The surface we are looking at is largely helical, with greasy side chains set among charged ones and a stretch of loop alongside. It belongs to an ArsR family transcriptional regulator from Methanomicrobiales, possibly just one domain of it, and our minibinder has 68 residues to cover it with.

Here is the target: MTHSDDQSGYHRSEWRKISQDLTGREIVYFISGSPDGVRETKIKSFMHDVFRFSFSGSIEPHLEKIEKDGLISKETTRSGARIWHANHDKVIEMVTNELDEMKYREKELRELHAFLINTYGD

And here is the starting binder: SKIDASKYTPQEKFILMEALLRDMEYYIEELIKILNNPKISPEEKRKARKEYLEKEDDIFEKYDALKQ

Every structure and effect I describe is a model's prediction, plausible but never verified by experiment.

## Trial 1: L16N/E25F

We begin in the binder's first helix with L16N/E25F. The starting design has no reliable pose, so neither old residue has known partners. With these mutations in place, predicted binding is weaker than for the start. The variant finds no reliable pose either, leaving no contacts to explain why.

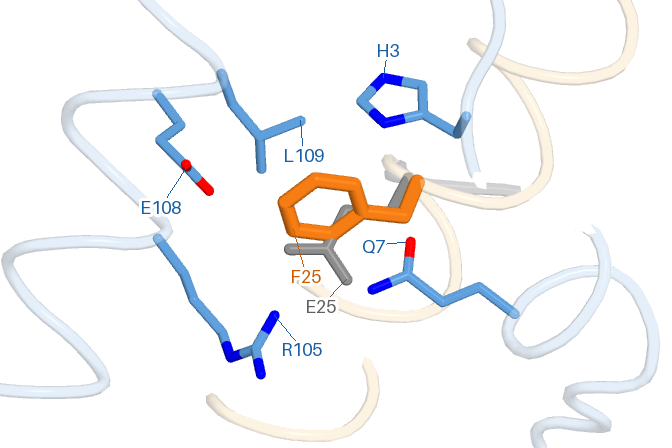
E25F near target R105, E108 and L109, with the old binder laid onto the new pose, the old side chain gray, the new orange and target residues blue. Here and below, any dashes link polar atoms that lie close in one sampled model; only those that persist from model to model count as bonds in the text.

## Trial 2: M17R/Y63V

M17R/Y63V changes each helix, again at positions without known partners. The binder is predicted to hold the target less firmly than the start does. Its placement stays uncertain, so I can't offer a structural reason.

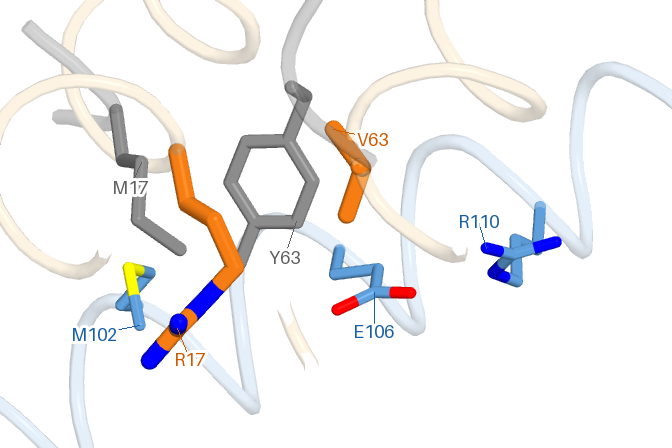
Y63V and M17R with target M102, E106 and R110.

## Trial 3: Q11H/D57E

Still working from the unplaced start, we try Q11H in the first helix and D57E in the second. With these applied, predicted binding is enhanced, and this becomes the running best. Now we have a pose. Binder H11 rests against target Y29, while binder E57 finds no consistent partner. Ring against ring is a plausible reason, though the two mutations arrive together.

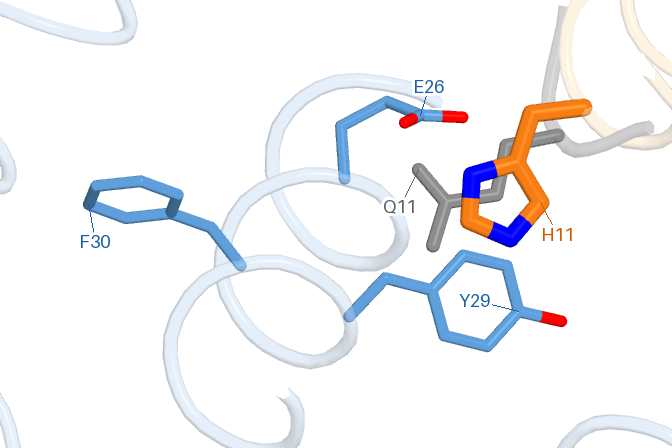
Q11H with target E26, Y29 and F30.

## Trial 4: Y26M/F60D

Next comes Y26M/F60D. Binder Y26 has no regular partner, and F60 lies against target L109 and R110. The variant is expected to bind about as avidly as the running best, which we keep.

M26 stays unengaged, and D60 forms a salt bridge with target R110. The binder shifts, gaining contacts around target H113, L116 and Y120 and losing others at M102, R105 and L116. Perhaps these trades cancel.

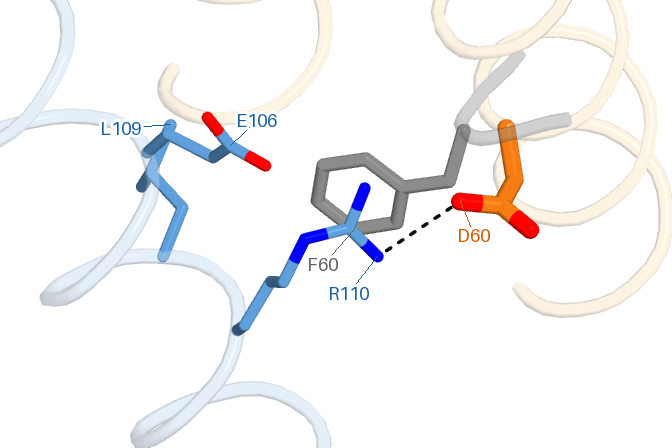
F60D with target E106, L109 and R110.

## Trial 5: M17R/R49K

In M17R/R49K, the old methionine touches target M102 and the old arginine touches target Y120. Modelled binding afterward is on par with the running best, so neither is adopted.

R17 still meets target M102, although binder L21 lets go of it. K49 lies against target L116 and Y120 and hydrogen bonds to their backbone. Both replacements have long carbon stems, which may preserve the packing.

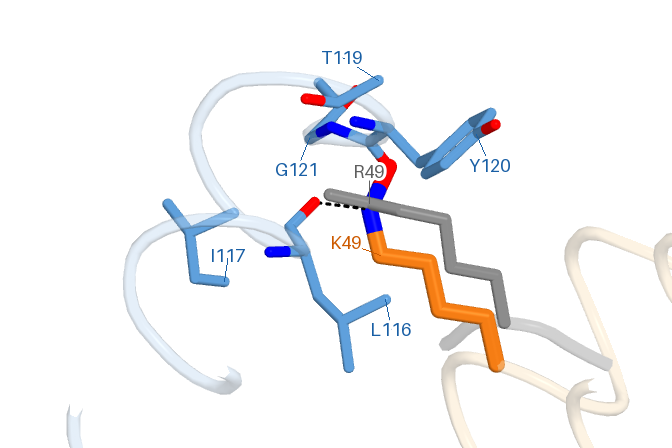
R49K with target L116, Y120 and G121.

## Trial 6: A19N/I28F

Both sites in A19N/I28F lie in the first helix, where A19 has no lasting contact and I28 touches target L112. If you make this pair, predicted binding goes up sharply, and we carry both forward.

N19 hydrogen bonds to the backbone of target E14, and F28 sets a larger side chain against target L112. The pose shifts, bringing binder L35 onto target Y120 at the cost of contacts with M102 and R105. A polar anchor on the loop and fuller hydrophobic packing could both contribute.

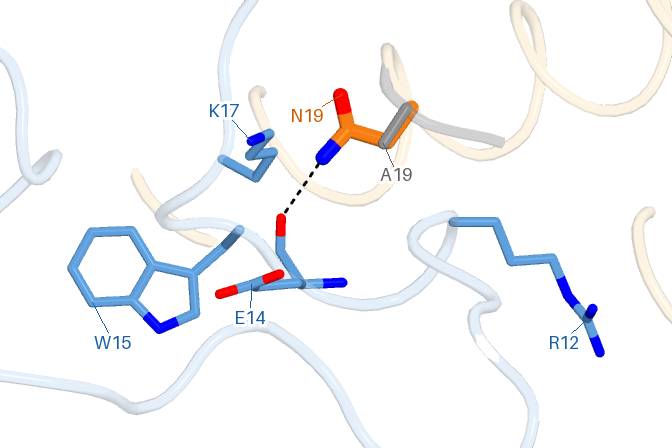
A19N with target R12, E14, W15 and K17.

## Trial 7: E18D/N19H/L20F

Now take three neighbours, E18D/N19H/L20F. Binder E18 pairs with target R25, N19 holds the backbone of target E14, and L20 has no regular partner. With these in place, computed binding is far weaker than for the running best.

The shorter D18 pairs with target R105 instead, and neither H19 nor F20 engages. The binder moves, gaining at target M102 and H113 but losing at L116, Y120 and D122. Losing the loop hydrogen bond may be part of the cost.

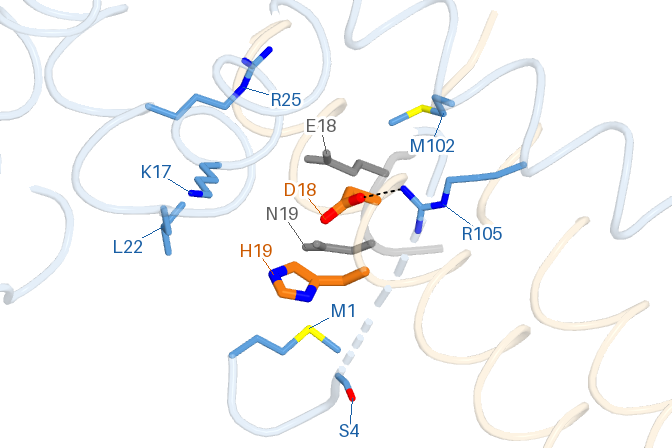
E18D and N19H with target K17, R25 and R105.

## Trial 8: D23Q/Y27F

D23Q/Y27F concerns target Y10, which hydrogen bonds with binder D23 and touches binder Y27. The variant is predicted to hold the target much less firmly.

Q23 keeps the hydrogen bond and adds packing, but F27 disengages, and distant contacts with target L116, Y120 and D122 disappear. Removing a charge and a hydroxyl may disturb the seating, though the local contacts hardly explain so large a drop.

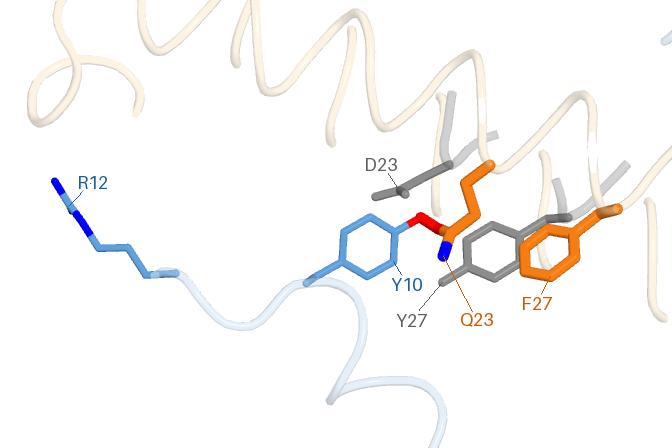
D23Q and Y27F with target Y10 and R12.

## Trial 9: Y8G/H11M/F14M

Y8G/H11M/F14M replaces three rings. Binder Y8, in a loop, touches target W15. H11 hydrogen bonds to target E26 and rests on Y29, and F14 nestles among target R25, E98, L99 and M102. With these applied, predicted binding is greatly reduced.

The methionines still pack, M11 on target Y29 and V95, and M14 on target Y29, L99 and M102. But the bond to E26 is gone, G8 touches nothing consistently, and the shifted binder pulls E12 and I15 off target W15. Flexible chains are probably poor substitutes for these rings.

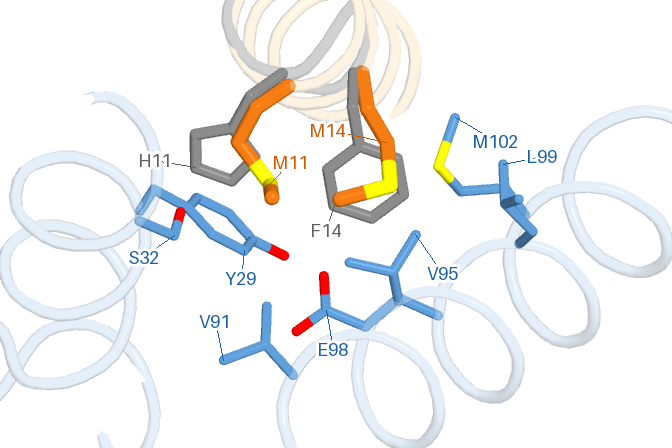
F14M and H11M with target Y29, V95, L99 and M102, the old binder laid onto the new pose.

## Trial 10: R46H/Y63H/K67Q

Along the second helix we try R46H/Y63H/K67Q. Binder R46 only grazes target D122, whereas Y63 and K67 both hold target E106, by a hydrogen bond and a salt bridge respectively. The variant is expected to bind far less avidly than the running best.

The model can no longer place it reliably. I suspect that changing both partners of E106 matters, although R46H may share the blame.

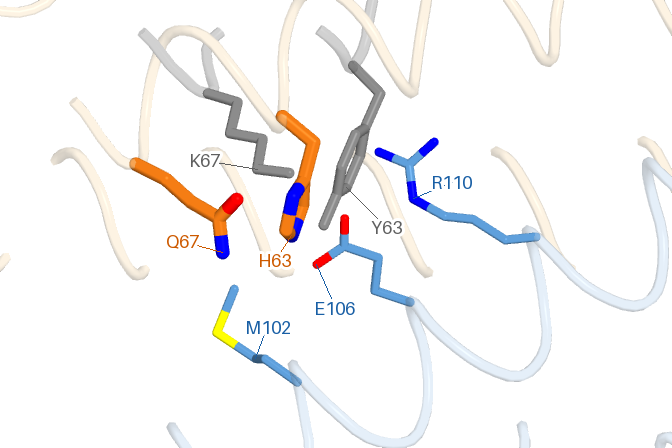
Y63H and K67Q with target M102, E106 and R110.

## Trial 11: M17R/R22D/E56D

Consider M17R/R22D/E56D. Binder M17 touches target M102, R22 sits near the similarly positive target R105, and E56 hydrogen bonds to target H113. Modelled binding is better than that of the running best, and all three are carried forward.

D22 forms a salt bridge with target R105, while R17 and D56 keep their predecessors' contacts. Binder E18 and L21 reach target M102, and binder E57 reaches H113. Turning repulsion into attraction is the likeliest reason, though it isn't tested alone. The contacts with target L116, Y120 and D122 lost in trials 7 and 8 go here too, so they seem dispensable.

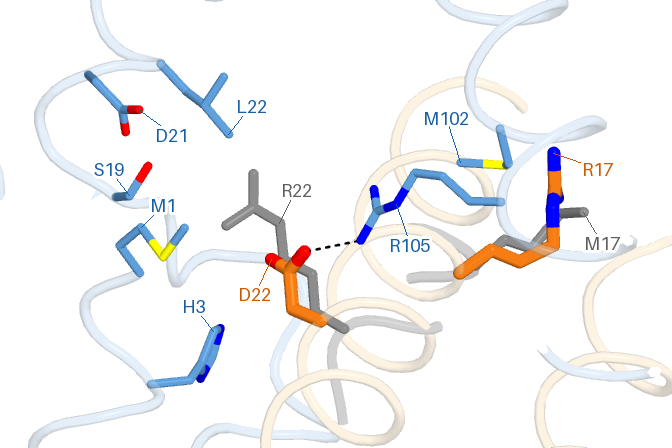
R22D and M17R with target M102 and R105.

## Trial 12: H11Q/N19A

H11Q/N19A restores two starting residues. Binder H11 engages target E26 and Y29, and N19 hydrogen bonds to the backbone of target E14 and K17. If you make these mutations, predicted binding goes down steeply.

Q11 still engages both partners, even adding a backbone bond, but A19 cannot hold the loop. The pose shifts, and binder Y8 and L16 leave target W15 and E14. That points toward the asparagine as an anchor, without ruling out the histidine's ring.

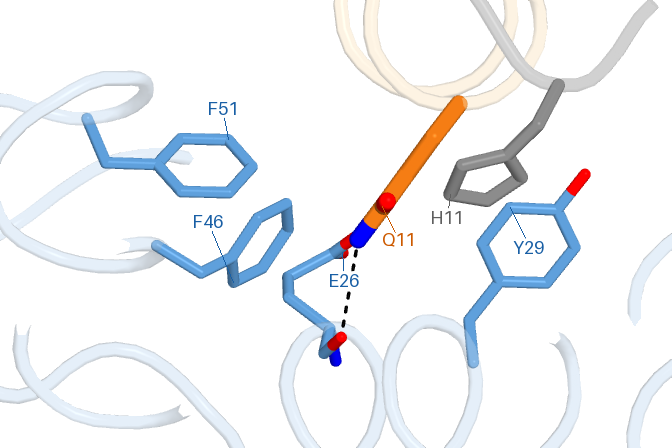
H11Q with target E26, Y29, F46 and F51.

## Trial 13: L21Y/D56N

On to L21Y/D56N. Binder L21 sits centrally among target M102, R105, E106 and L109, and D56 hydrogen bonds to target H113. With these in place, computed binding is far weaker than for the running best.

Both replacements keep the same partners, though binder R17 leaves target M102. The contacts don't explain much here. Tyrosine may be too bulky, or the histidine may prefer a charged partner.

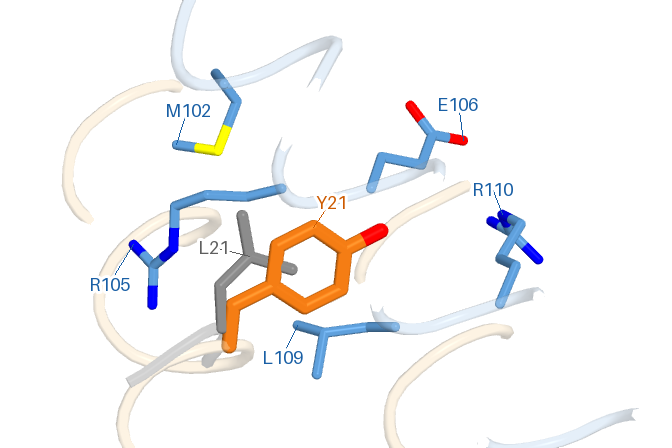
L21Y with target M102, R105, E106 and L109.

## Trial 14: R49Y/L53I

R49Y/L53I faces the target's C-terminal end, where binder R49 touches target Y120 and L53 touches target H113, L116 and I117. The variant is predicted to hold the target about as firmly, and the running best stands.

Y49 lies on target L116 and Y120 and hydrogen bonds to the backbone of G121, while I53 retains only I117. Gains at one position may offset losses at the other.

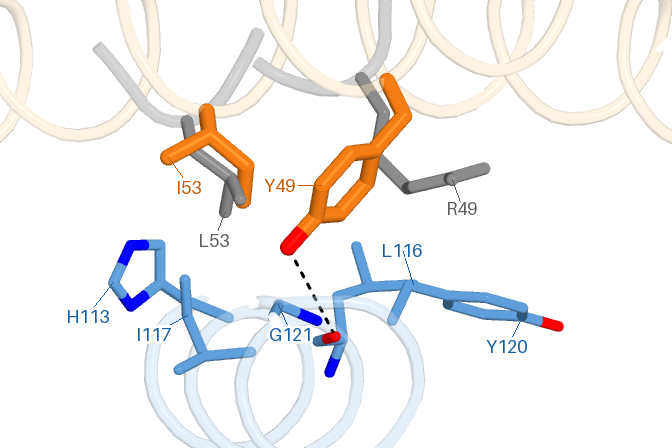
R49Y and L53I with target H113, L116, I117, Y120 and G121.

## Trial 15: F14Y/K67V

In F14Y/K67V, the old phenylalanine packs against target E98, L99 and M102. The old lysine pairs with target E106, close to the positive R110. With these applied, predicted binding is reduced.

Y14 keeps much of the packing and hydrogen bonds to target E98, but V67 loses touch. The missing salt bridge may outweigh the new bonds, or the hydroxyl may be costly to bury.

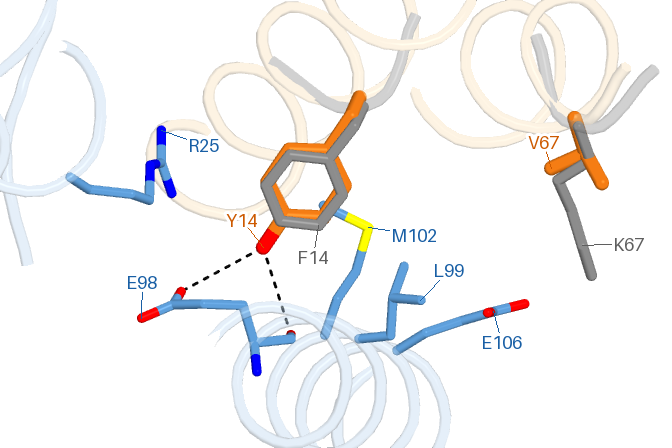
F14Y and K67V with target E98, L99, M102 and E106.

## Trial 16: Y8V/M24L

With Y8V/M24L, we change the binder tyrosine on target W15 and the binder methionine on target L109. This variant is expected to bind less avidly than the running best.

L24 still meets target L109, but V8 no longer reaches W15, although binder I3 moves onto it. As with glycine earlier, a small residue at position 8 probably cannot replace the ring.

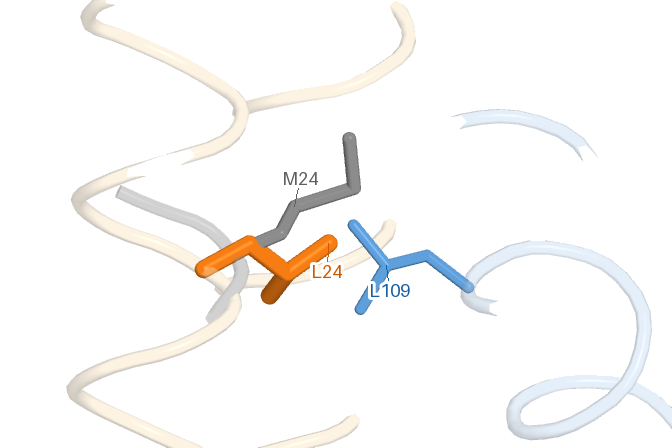
M24L with target L109.

## Trial 17: L21K/F28Y

L21K/F28Y alters the leucine amid target M102, R105, E106 and L109, and the phenylalanine on target L112. Modelled binding is far worse than that of the running best.

No reliable pose remains. Lysine would bring a positive charge beside target R105, and tyrosine a hydroxyl toward a greasy patch, so either could be responsible.

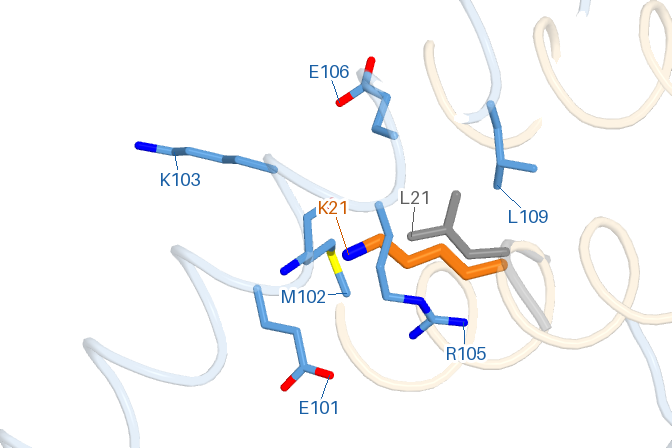
L21K with target M102, R105, E106 and L109, the variant laid onto the earlier design's pose.

The best design overall is therefore the one from trial 11, carrying Q11H/M17R/A19N/R22D/I28F/E56D/D57E. It has a confidently modelled interface and is predicted to bind far better than the start.

Here is its sequence: SKIDASKYTPHEKFILRENLLDDMEYYFEELIKILNNPKISPEEKRKARKEYLEKDEDIFEKYDALKQ

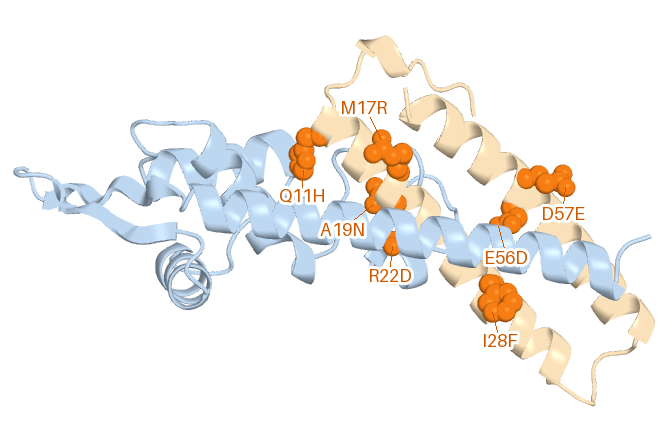
The final complex, with the target pale blue, the binder pale orange and side chains that differ from the start as orange spheres.

So what does this target want? Remembering that the mutations always come in groups, the predictions favor a nonpolar strip of binder F14, L21, M24 and F28 along target L99, M102, L109 and L112. They favor rings at binder positions 8 and 11, against target W15 and Y29, and asparagine at 19 to hold the loop's backbone.

Around that strip, they favor complementary partners: acids at binder 18 and 22 for target R25 and R105, an acid at 56 for target H113, and tyrosine at 63 with lysine at 67 for target E106. Binder positions 17, 49, 53 and 60 appear more forgiving.

The predictions argue against positive charge beside target R105, bulky or charged replacements for binder L21, small residues at binder position 8, changing binder D23 and Y27 together, and leaving the target's loop or E106 without a polar partner.